Engineer: The target is the lipocalin-like domain-containing protein from Burkholderiales.

Target sequence: MDSARLFGRWQAQFDAGAGGTPTQAALQLERNQQFGGSLSGTITRDAAKAQVAGDVDNGVFTLEESSDGNAITATWTGQIVEGSCGREIRGVWKSVPGHTEHDFVLRKQANWQ

Starting minibinder: MTEEEKEIIEGLAYLYENYKELGKKETLREIREYYFRVQNLVDDKEIKELAFSMIKKIMERLQ

Here is the predicted structure of the unmutated complex.
């Protein structure tokens, strides 16, 4: 799978978490300028932004999230849904401290700007 | 060179020498943390470019 299909805006939807865990986030992915076969971008939850970087390899999607720009604070592992033409990804989000897990769905957004 | 920059360069050098013992999965994880640190904490352009070049070389070795 060519990572270029994954560039753009995505809406992340998580399973319901206890205690006010956000159920949605906006993800912007682009070509990593340092490593052209990789992904980088930002994830936004309400007013908070975090950096992300990751890869797609043989249909497997991996993304590391850093809210402080120093340490990995969450990981995403998933697969591109067969038949979605690269527009839907499903997997598990894990916080690094605390070991919280949530299932996620990423759906690529239309370019209506 | 700042202490943070020195720590990053030394850590990447260690990783380059030891990635076979750590294994691919653990090496990639450590590389990603260095990527964030270099991006956000290294201001000197030459040191930043060196660090990214070291990360790239390690990634090439893992393929």
């Amino acid at each position: 799978m060519d990572s270029a299909r994954l560039f753009g805006r995505w809406q992340a939807q998580f399973d319901a978490g206890a205690g006010g865990t956000p159920t949605q986030a906006a993800l912007q992915l682009e070509r990593n300028q340092q490593f052209g076969g990789s992904l980088s971008g930002t994830i936004t939850r309400d007013a908070a932004k975090a950096q992300v970087a990751g890869d797609v390899d043989n249909g497997v999607f991996t993304l590391e999230e850093s809210s402080d720009g120093n340490a990995i604070t969450a990981t995403w592992t998933g697969q591109i849904v067969e038949g979605s033409c690269g527009r839907e990804i499903r997997g598990v989000w894990k916080s690094v401290p605390g070991h919280t897990e949530h299932d996620f769905v990423l759906r690529k957004q239309a370019n209506w700007q | 060179m700042t202490e943070e920059e020195k720590e990053i360069i030394e850590g990447l050098a260690y990783l380059y020498e030891n990635y076979k013992e750590l294994g691919k999965k653990e090496t990639l994880r450590e590389i990603r943390e260095y990527y964030f640190r270099v991006q956000n904490l290294v201001d000197d352009k030459e040191i930043k470019e060196l660090a990214f070049s070291m990360i790239k070389k390690i990634m090439e070795r893992l393929q």

Analyst: All structures and outcomes here come from computation, not from experimental measurement.

Engineer: Is a binder with E33I, R37M, L41V and F52Y something I'd regret ordering?

Analyst: Probably; predicted binding gets worse, so the starting design remains the current lead. In it, binder E33 rests against target A71 and I72 and hydrogen-bonds to the I72 backbone. Binder R37 meets target N70, which L41 only grazes, and binder F52 lies against target Q34. The candidate has no reliable docked arrangement, so I can't single out a replacement.

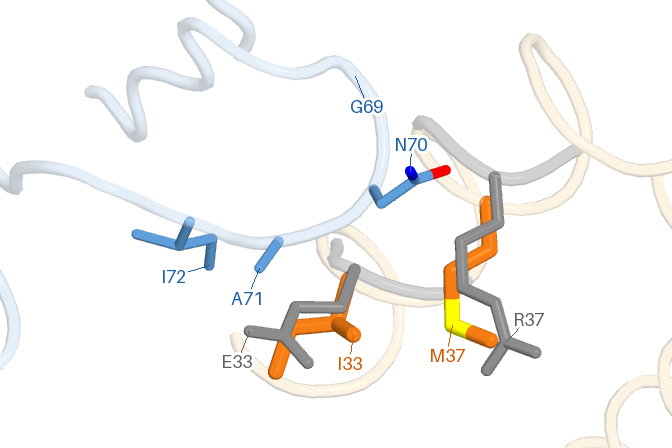
Binder E33I and R37M near target N70, A71 and I72, with old side chains gray, new ones orange and target residues blue. Dashes in these pictures mark polar contacts in a single prediction; the discussion ignores those that don't recur across predictions.

Engineer: What do Y35L and F36Y do to binding?

Analyst: They weaken predicted binding. Binder Y35 sits against target N32, F35 and A53, while binder F36 covers a patch including target Q51, V52, A53, E64 and S66. Losing one ring and adding a hydroxyl to the other may spoil that fit, though the candidate's placement is too uncertain to tell.

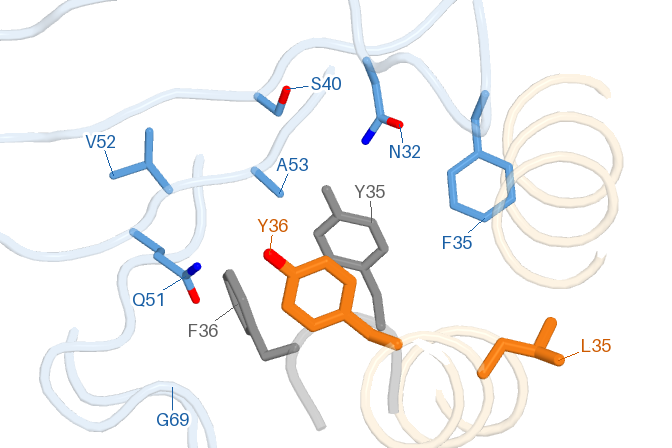
Binder F36Y and Y35L, overlaid on the earlier design's pose, with target N32, F35, Q51 and A53.

Engineer: Tighter or looser binding after E33L and K56R?

Analyst: Much tighter, as modelled, and this becomes the current lead. On binder helix 2, L33 gives up the glutamate's hydrogen bond but stays against target A71 and I72, which plausibly suit a nonpolar neighbor. On helix 3, R56 keeps the lysine's contact with target F35 and adds hydrogen bonds to the side chain and backbone of target Q34. Binder R29 also gains contact with target I72. Either replacement, or both, could be responsible.

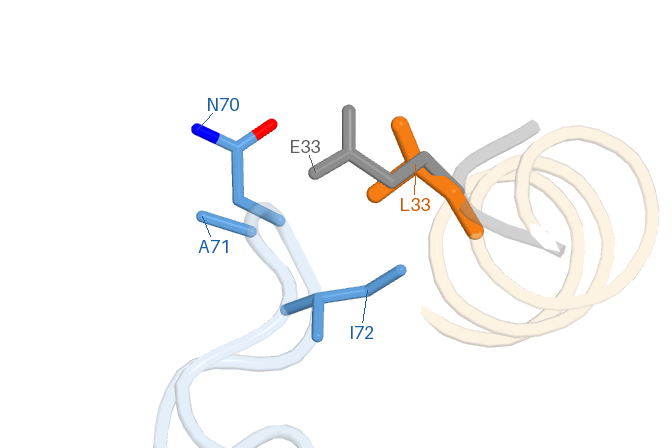
Binder E33L beside target N70, A71 and I72.

Engineer: What would you expect if F36L and R37Q were applied to this new lead?

Analyst: Much weaker binding is expected, with no dependable pose. The replacements remove the binder's F36 ring from the target strands, along with R37, which in the current lead hydrogen-bonds to the side chain and backbone of target N70. Leucine offers less flat surface and glutamine has less reach, so both may contribute.

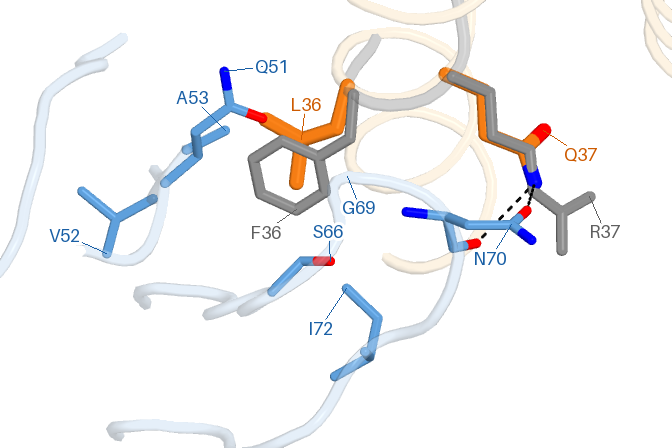
Binder F36L and R37Q with target Q51, A53, S66 and N70.

Engineer: Would the R29L, R32W, F36L and M59L candidate be predicted to bind less well than the current lead?

Analyst: Yes, far weaker binding is predicted. Binder R29 forms a salt bridge with target E64, and binder R32 with both D55 and E64. Uncharged side chains cannot replace those pairings. The candidate also loses the F36 ring and alters M59, which touches target F35. It can't be placed with confidence, so the blame stays shared.

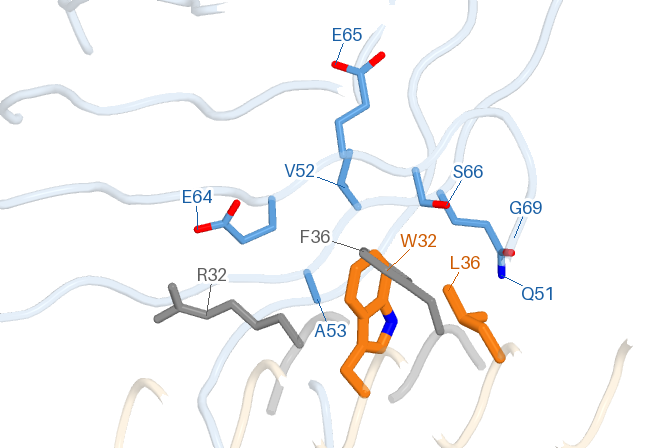
Binder R32W and F36L with target Q51, A53, E64 and S66.

Engineer: Is the effect of L28K and I55L on affinity positive, negative, or null?

Analyst: Positive in the predictions, and both are carried forward. Binder L28 has no lasting contact, whereas K28 forms salt bridges with target D55 and D57, and binder K24 now pairs with D57 too. Binder L55 lies against target F35, as the isoleucine does. Matching the acidic patch is the likelier explanation, although neither replacement appears alone.

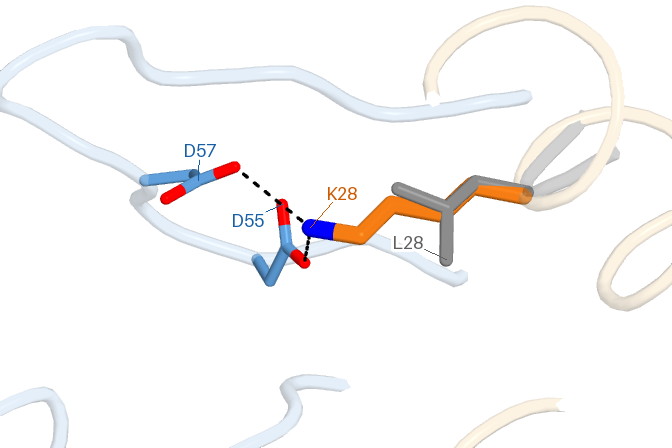
Binder L28K with target D55 and D57.

Engineer: Would I regret ordering Y16H with I47V, binding-wise?

Analyst: Not really; predicted binding is about unchanged, and the current lead stays. These positions, on binder helices 1 and 3, have no persistent contact with the target before or after.

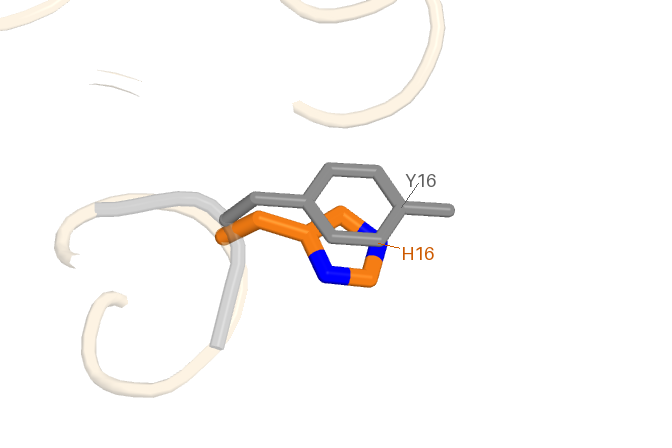
Binder Y16H, with no target residue close enough to draw.

Engineer: What do Y35L and F36S do to binding?

Analyst: They greatly weaken it in the model, leaving no trustworthy pose. Binder Y35 normally lies against target N32, Q34, F35 and A53, and binder F36 spans the neighboring strands. Both rings are gone, and a small, polar serine probably leaves much of the phenylalanine's patch uncovered.

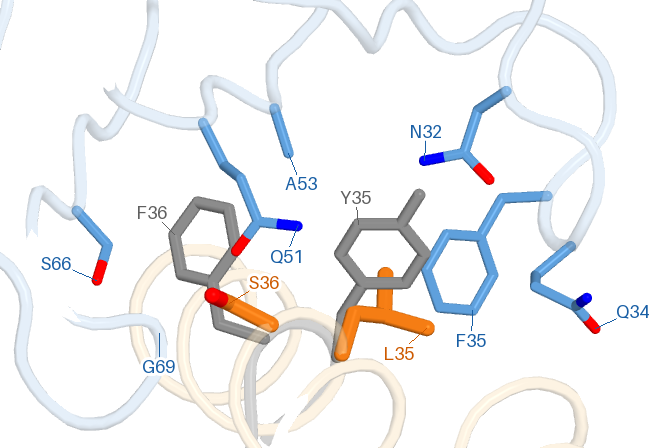
Binder F36S and Y35L, overlaid on the earlier design's pose, with target F35, Q51, A53 and S66.

Engineer: Tighter or looser after K6R and E60G?

Analyst: Neither, really, by prediction, so the current lead is kept. Binder positions 6, on helix 1, and 60, on helix 3, make no sustained target contact with either side chain.

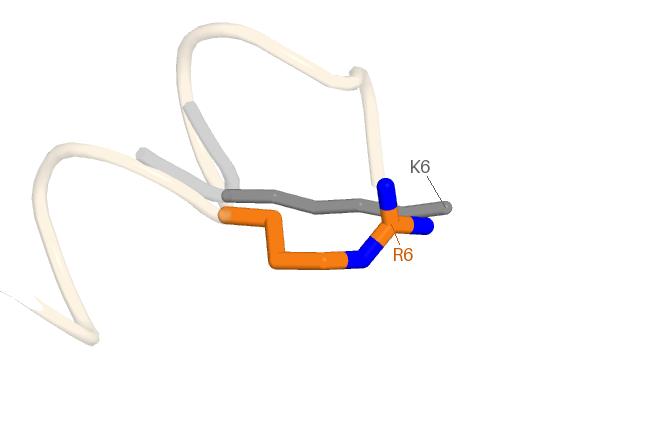
Binder K6R, with no target residue near enough to show.

Engineer: What would you expect from Y35T and F52E if they were tested against the target?

Analyst: Much weaker binding is expected. Binder T35 only brushes target Q34 and F35, losing the tyrosine's contacts with target N32 and A53. Binder E52 still meets target Q34, but binder R56 loses its hydrogen bond there. Lost aromatic surface at either position could explain it, and a new hydrogen bond from binder Q39 to target Q51 apparently doesn't compensate.

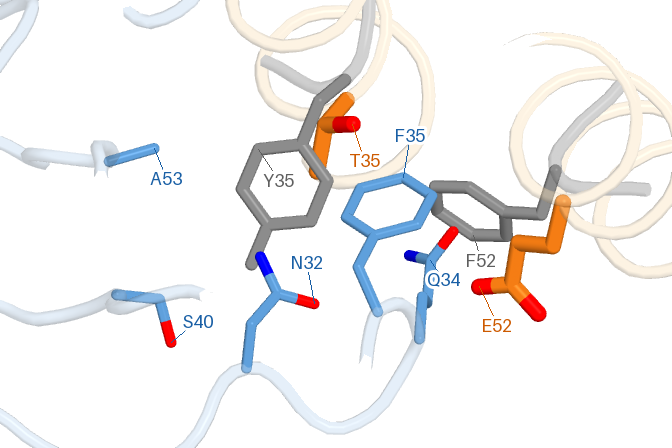
Binder Y35T and F52E with target N32, Q34, F35 and A53.

Engineer: Would a candidate with L33Y, F36Y, R37Y and R56K be expected to bind less well than the current lead?

Analyst: Yes, much weaker binding is predicted. Tyrosines replace the binder residues facing target A71 and I72, the strands around A53, and N70, while lysine replaces the arginine bonded to target Q34. Crowding along helix 2 is plausible, but without a reliable pose that remains a guess.

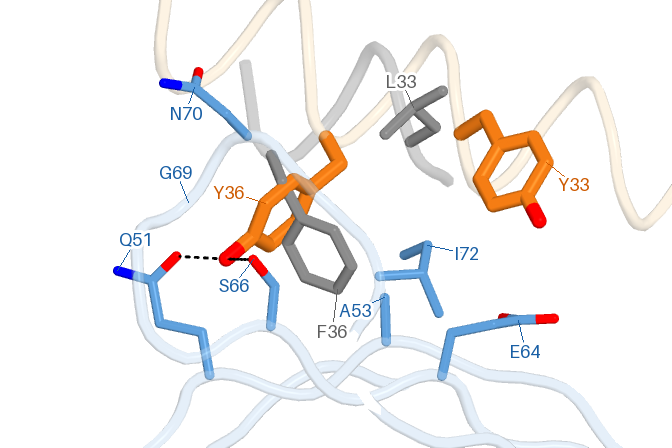
Binder F36Y and L33Y with target A53, E64, S66 and I72.

Engineer: Is the effect of just F36L and R56K positive, negative, or null?

Analyst: Strongly negative for computed affinity. Binder K56 preserves the arginine's contacts with target Q34 and F35. Binder L36, however, reaches only target A53, losing Q51, V52, E64, S66 and G69. The salt bridges from binder K24 to target D57 and binder K28 to target D55 also disappear. That points toward the missing ring, though it doesn't clear R56K.

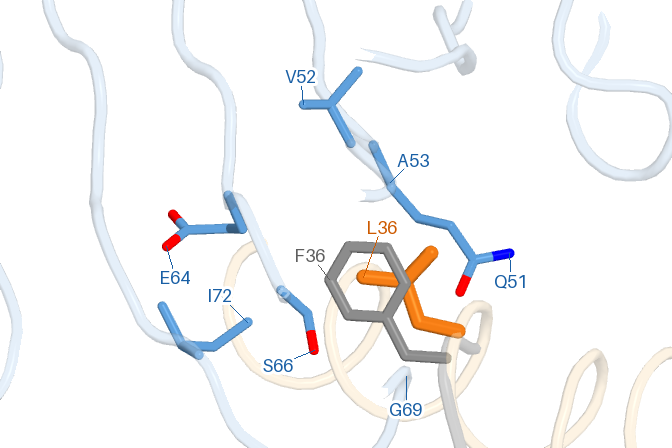
Binder F36L with target Q51, V52, A53, E64 and S66.

Engineer: Is the combination of L12I, Q39M, V42I and E60G something I'd regret ordering?

Analyst: No, it improves predicted binding and becomes the current lead. The direct contacts don't explain why. Binder position 39 only grazes target Q51 as either glutamine or methionine, and positions 12, 42 and 60 make no steady contact. Elsewhere, binder R56 regains its hydrogen bond to the target Q34 backbone. Binder M59 also settles against target F35, but it does that in candidates with no predicted gain too.

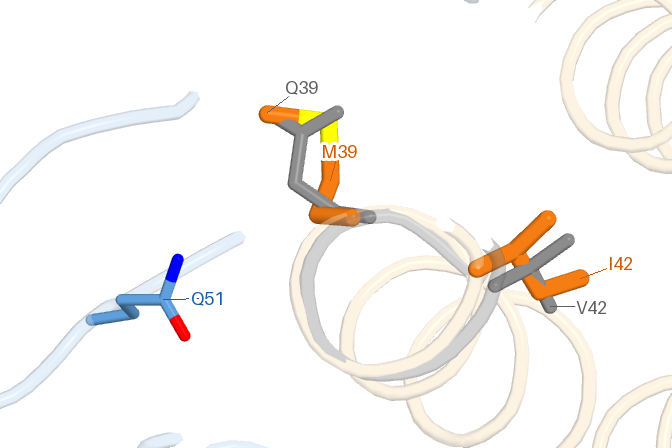
Binder Q39M and V42I with target Q51.

Engineer: What do I31V and R37A do to binding?

Analyst: They weaken modelled binding. Binder V31 still touches target F35, as I31 does. Binder A37 loses the arginine's hydrogen bonds and packing with target N70 and merely skims G69. Letting go of that target loop is the more likely cause.

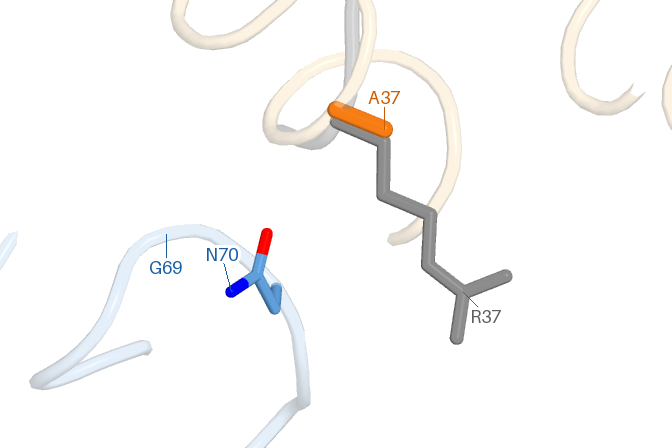
Binder R37A with target G69 and N70.

Engineer: Tighter or looser after L33K, K45P, K57E and R61K?

Analyst: Neither, really, in the predictions, and these aren't carried forward. Binder K33 keeps the leucine's contact with target I72 but loses A71. Lysine's long carbon chain may stand in for leucine here. The other replacements sit on helix 3, without stable target contacts before or after.

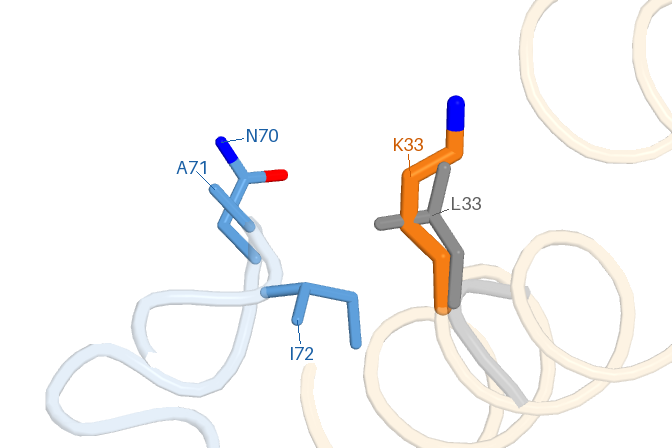
Binder L33K with target N70, A71 and I72.

Engineer: What would you expect if L41I and L55P were applied?

Analyst: Weaker binding is expected. Binder I41 loses the leucine's faint touch on target N70. Binder P55 still meets target F35, but binder R56 no longer rests against target Q34. Proline lacks the backbone hydrogen a helix uses, so it may distort helix 3 beside that arginine.

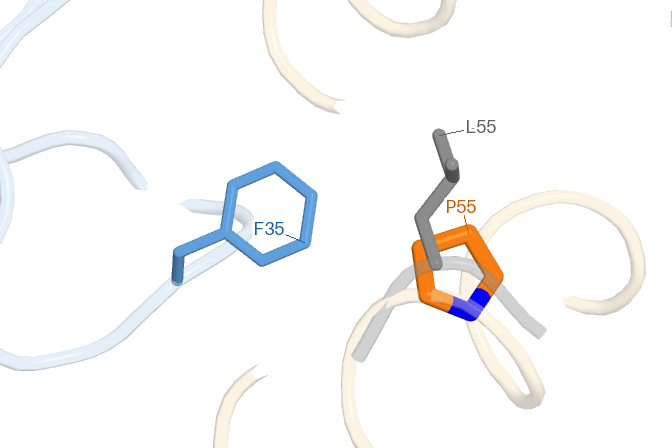
Binder L55P with target F35.

Engineer: Would the R37L and F52E candidate be expected to bind less well than the current lead?

Analyst: Yes, far weaker binding is predicted. Binder L37 still touches target N70 but cannot make the arginine's hydrogen bonds. Binder E52 stays against target Q34, yet binder R56 loses its bond to that residue's backbone. Both target loops seem less well held, so either replacement may matter.

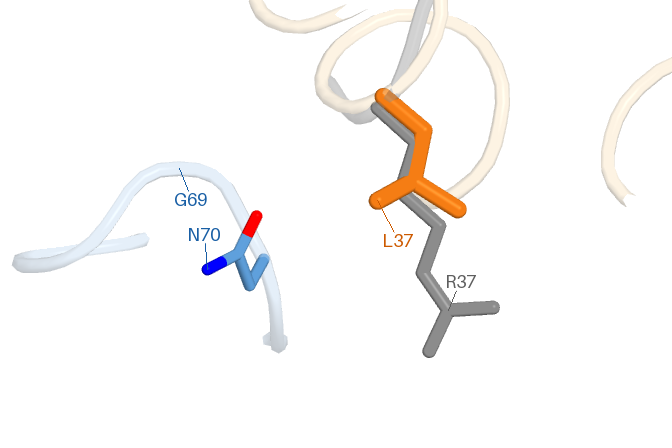
Binder R37L with target G69 and N70.

Engineer: Is the effect of K28G and L33V on affinity positive, negative, or null?

Analyst: Negative, by a large predicted margin. Binder G28 loses the salt bridges to target D55 and D57, and binder K24 loses its own to D57. The shorter binder V33 keeps target I72 but not A71. Lost charge pairing probably contributes, and glycine may also loosen helix 2.

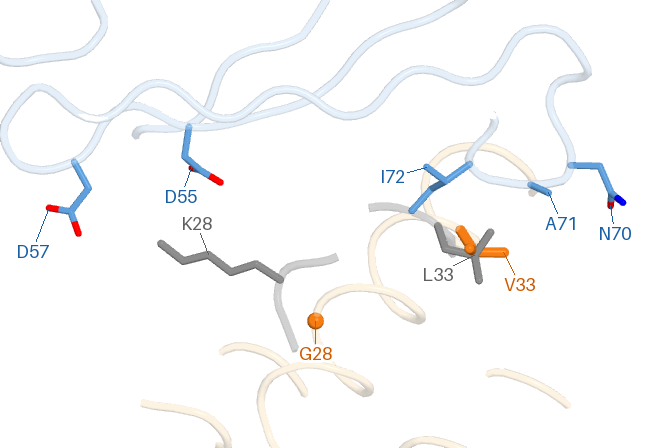
Binder L33V and K28G with target D55, D57, A71 and I72.

Engineer: Would I regret ordering R32H with L33R?

Analyst: Probably; predicted binding gets worse. Binder H32 still lies against target A53, G54 and E64, but a hydrogen bond to target D55 replaces the arginine's salt bridges to D55 and E64. Binder K28 loses its salt bridges as well. Binder R33 keeps only target I72, like the tolerated lysine, which makes R32H the stronger suspect.

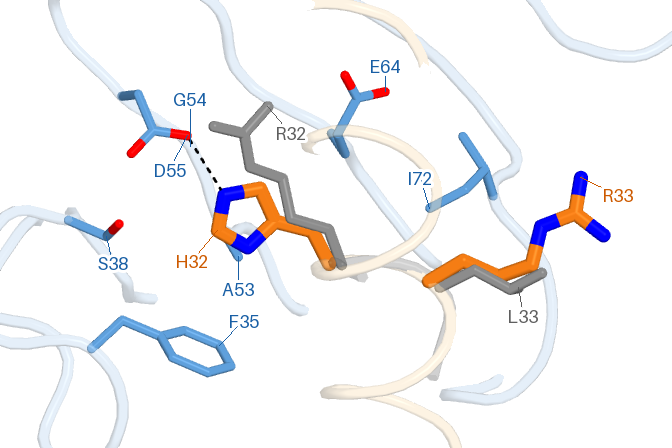
Binder R32H and L33R with target A53, D55, E64 and I72.

Engineer: Which design comes out best overall?

Analyst: The one carrying L12I, L28K, E33L, Q39M, V42I, I55L, K56R and E60G. It is predicted to bind far better than the start, with a confidently modelled interface.

Its sequence is: MTEEEKEIIEGIAYLYENYKELGKKETKREIRLYYFRVMNLIDDKEIKELAFSMLRKIMGRLQ

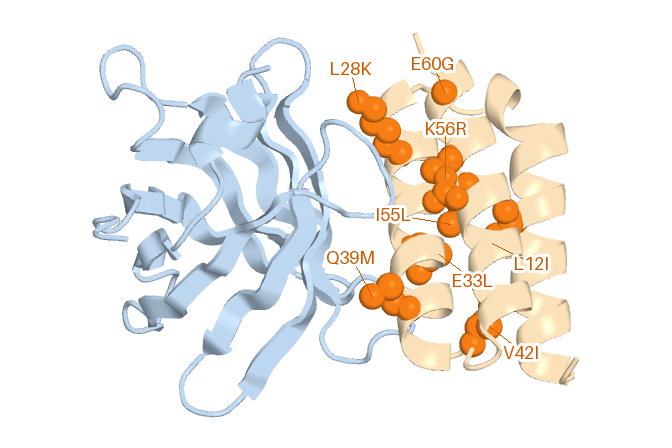
The whole final complex, with the target pale blue, the binder pale orange and side chains that differ from the start as orange spheres.

Engineer: So what does this target want from a binder?

Analyst: The predictions favor an aromatic center on binder helix 2, with F36 over the target strands around A53 and Y35 against target N32, Q34 and F35. Beside it, they favor long, positive side chains, with binder K24, K28 and R32 pairing with the target's acidic D55, D57 and E64.

At the target loop from G69 to I72, they favor hydrogen bonding from binder R37 and leucine at binder position 33, though lysine appears tolerated there. Target F35 suits nonpolar neighbors such as binder I31, L55 and M59, while target Q34 takes packing from binder F52 and hydrogen bonds from R56.

The predictions argue against replacing either central ring, even F36 with tyrosine, or removing the positive side chains at binder positions 28, 32 and 37. Glutamate at binder position 52 and proline at 55 also look worth avoiding. Since every candidate combines replacements, each of these preferences is an inference.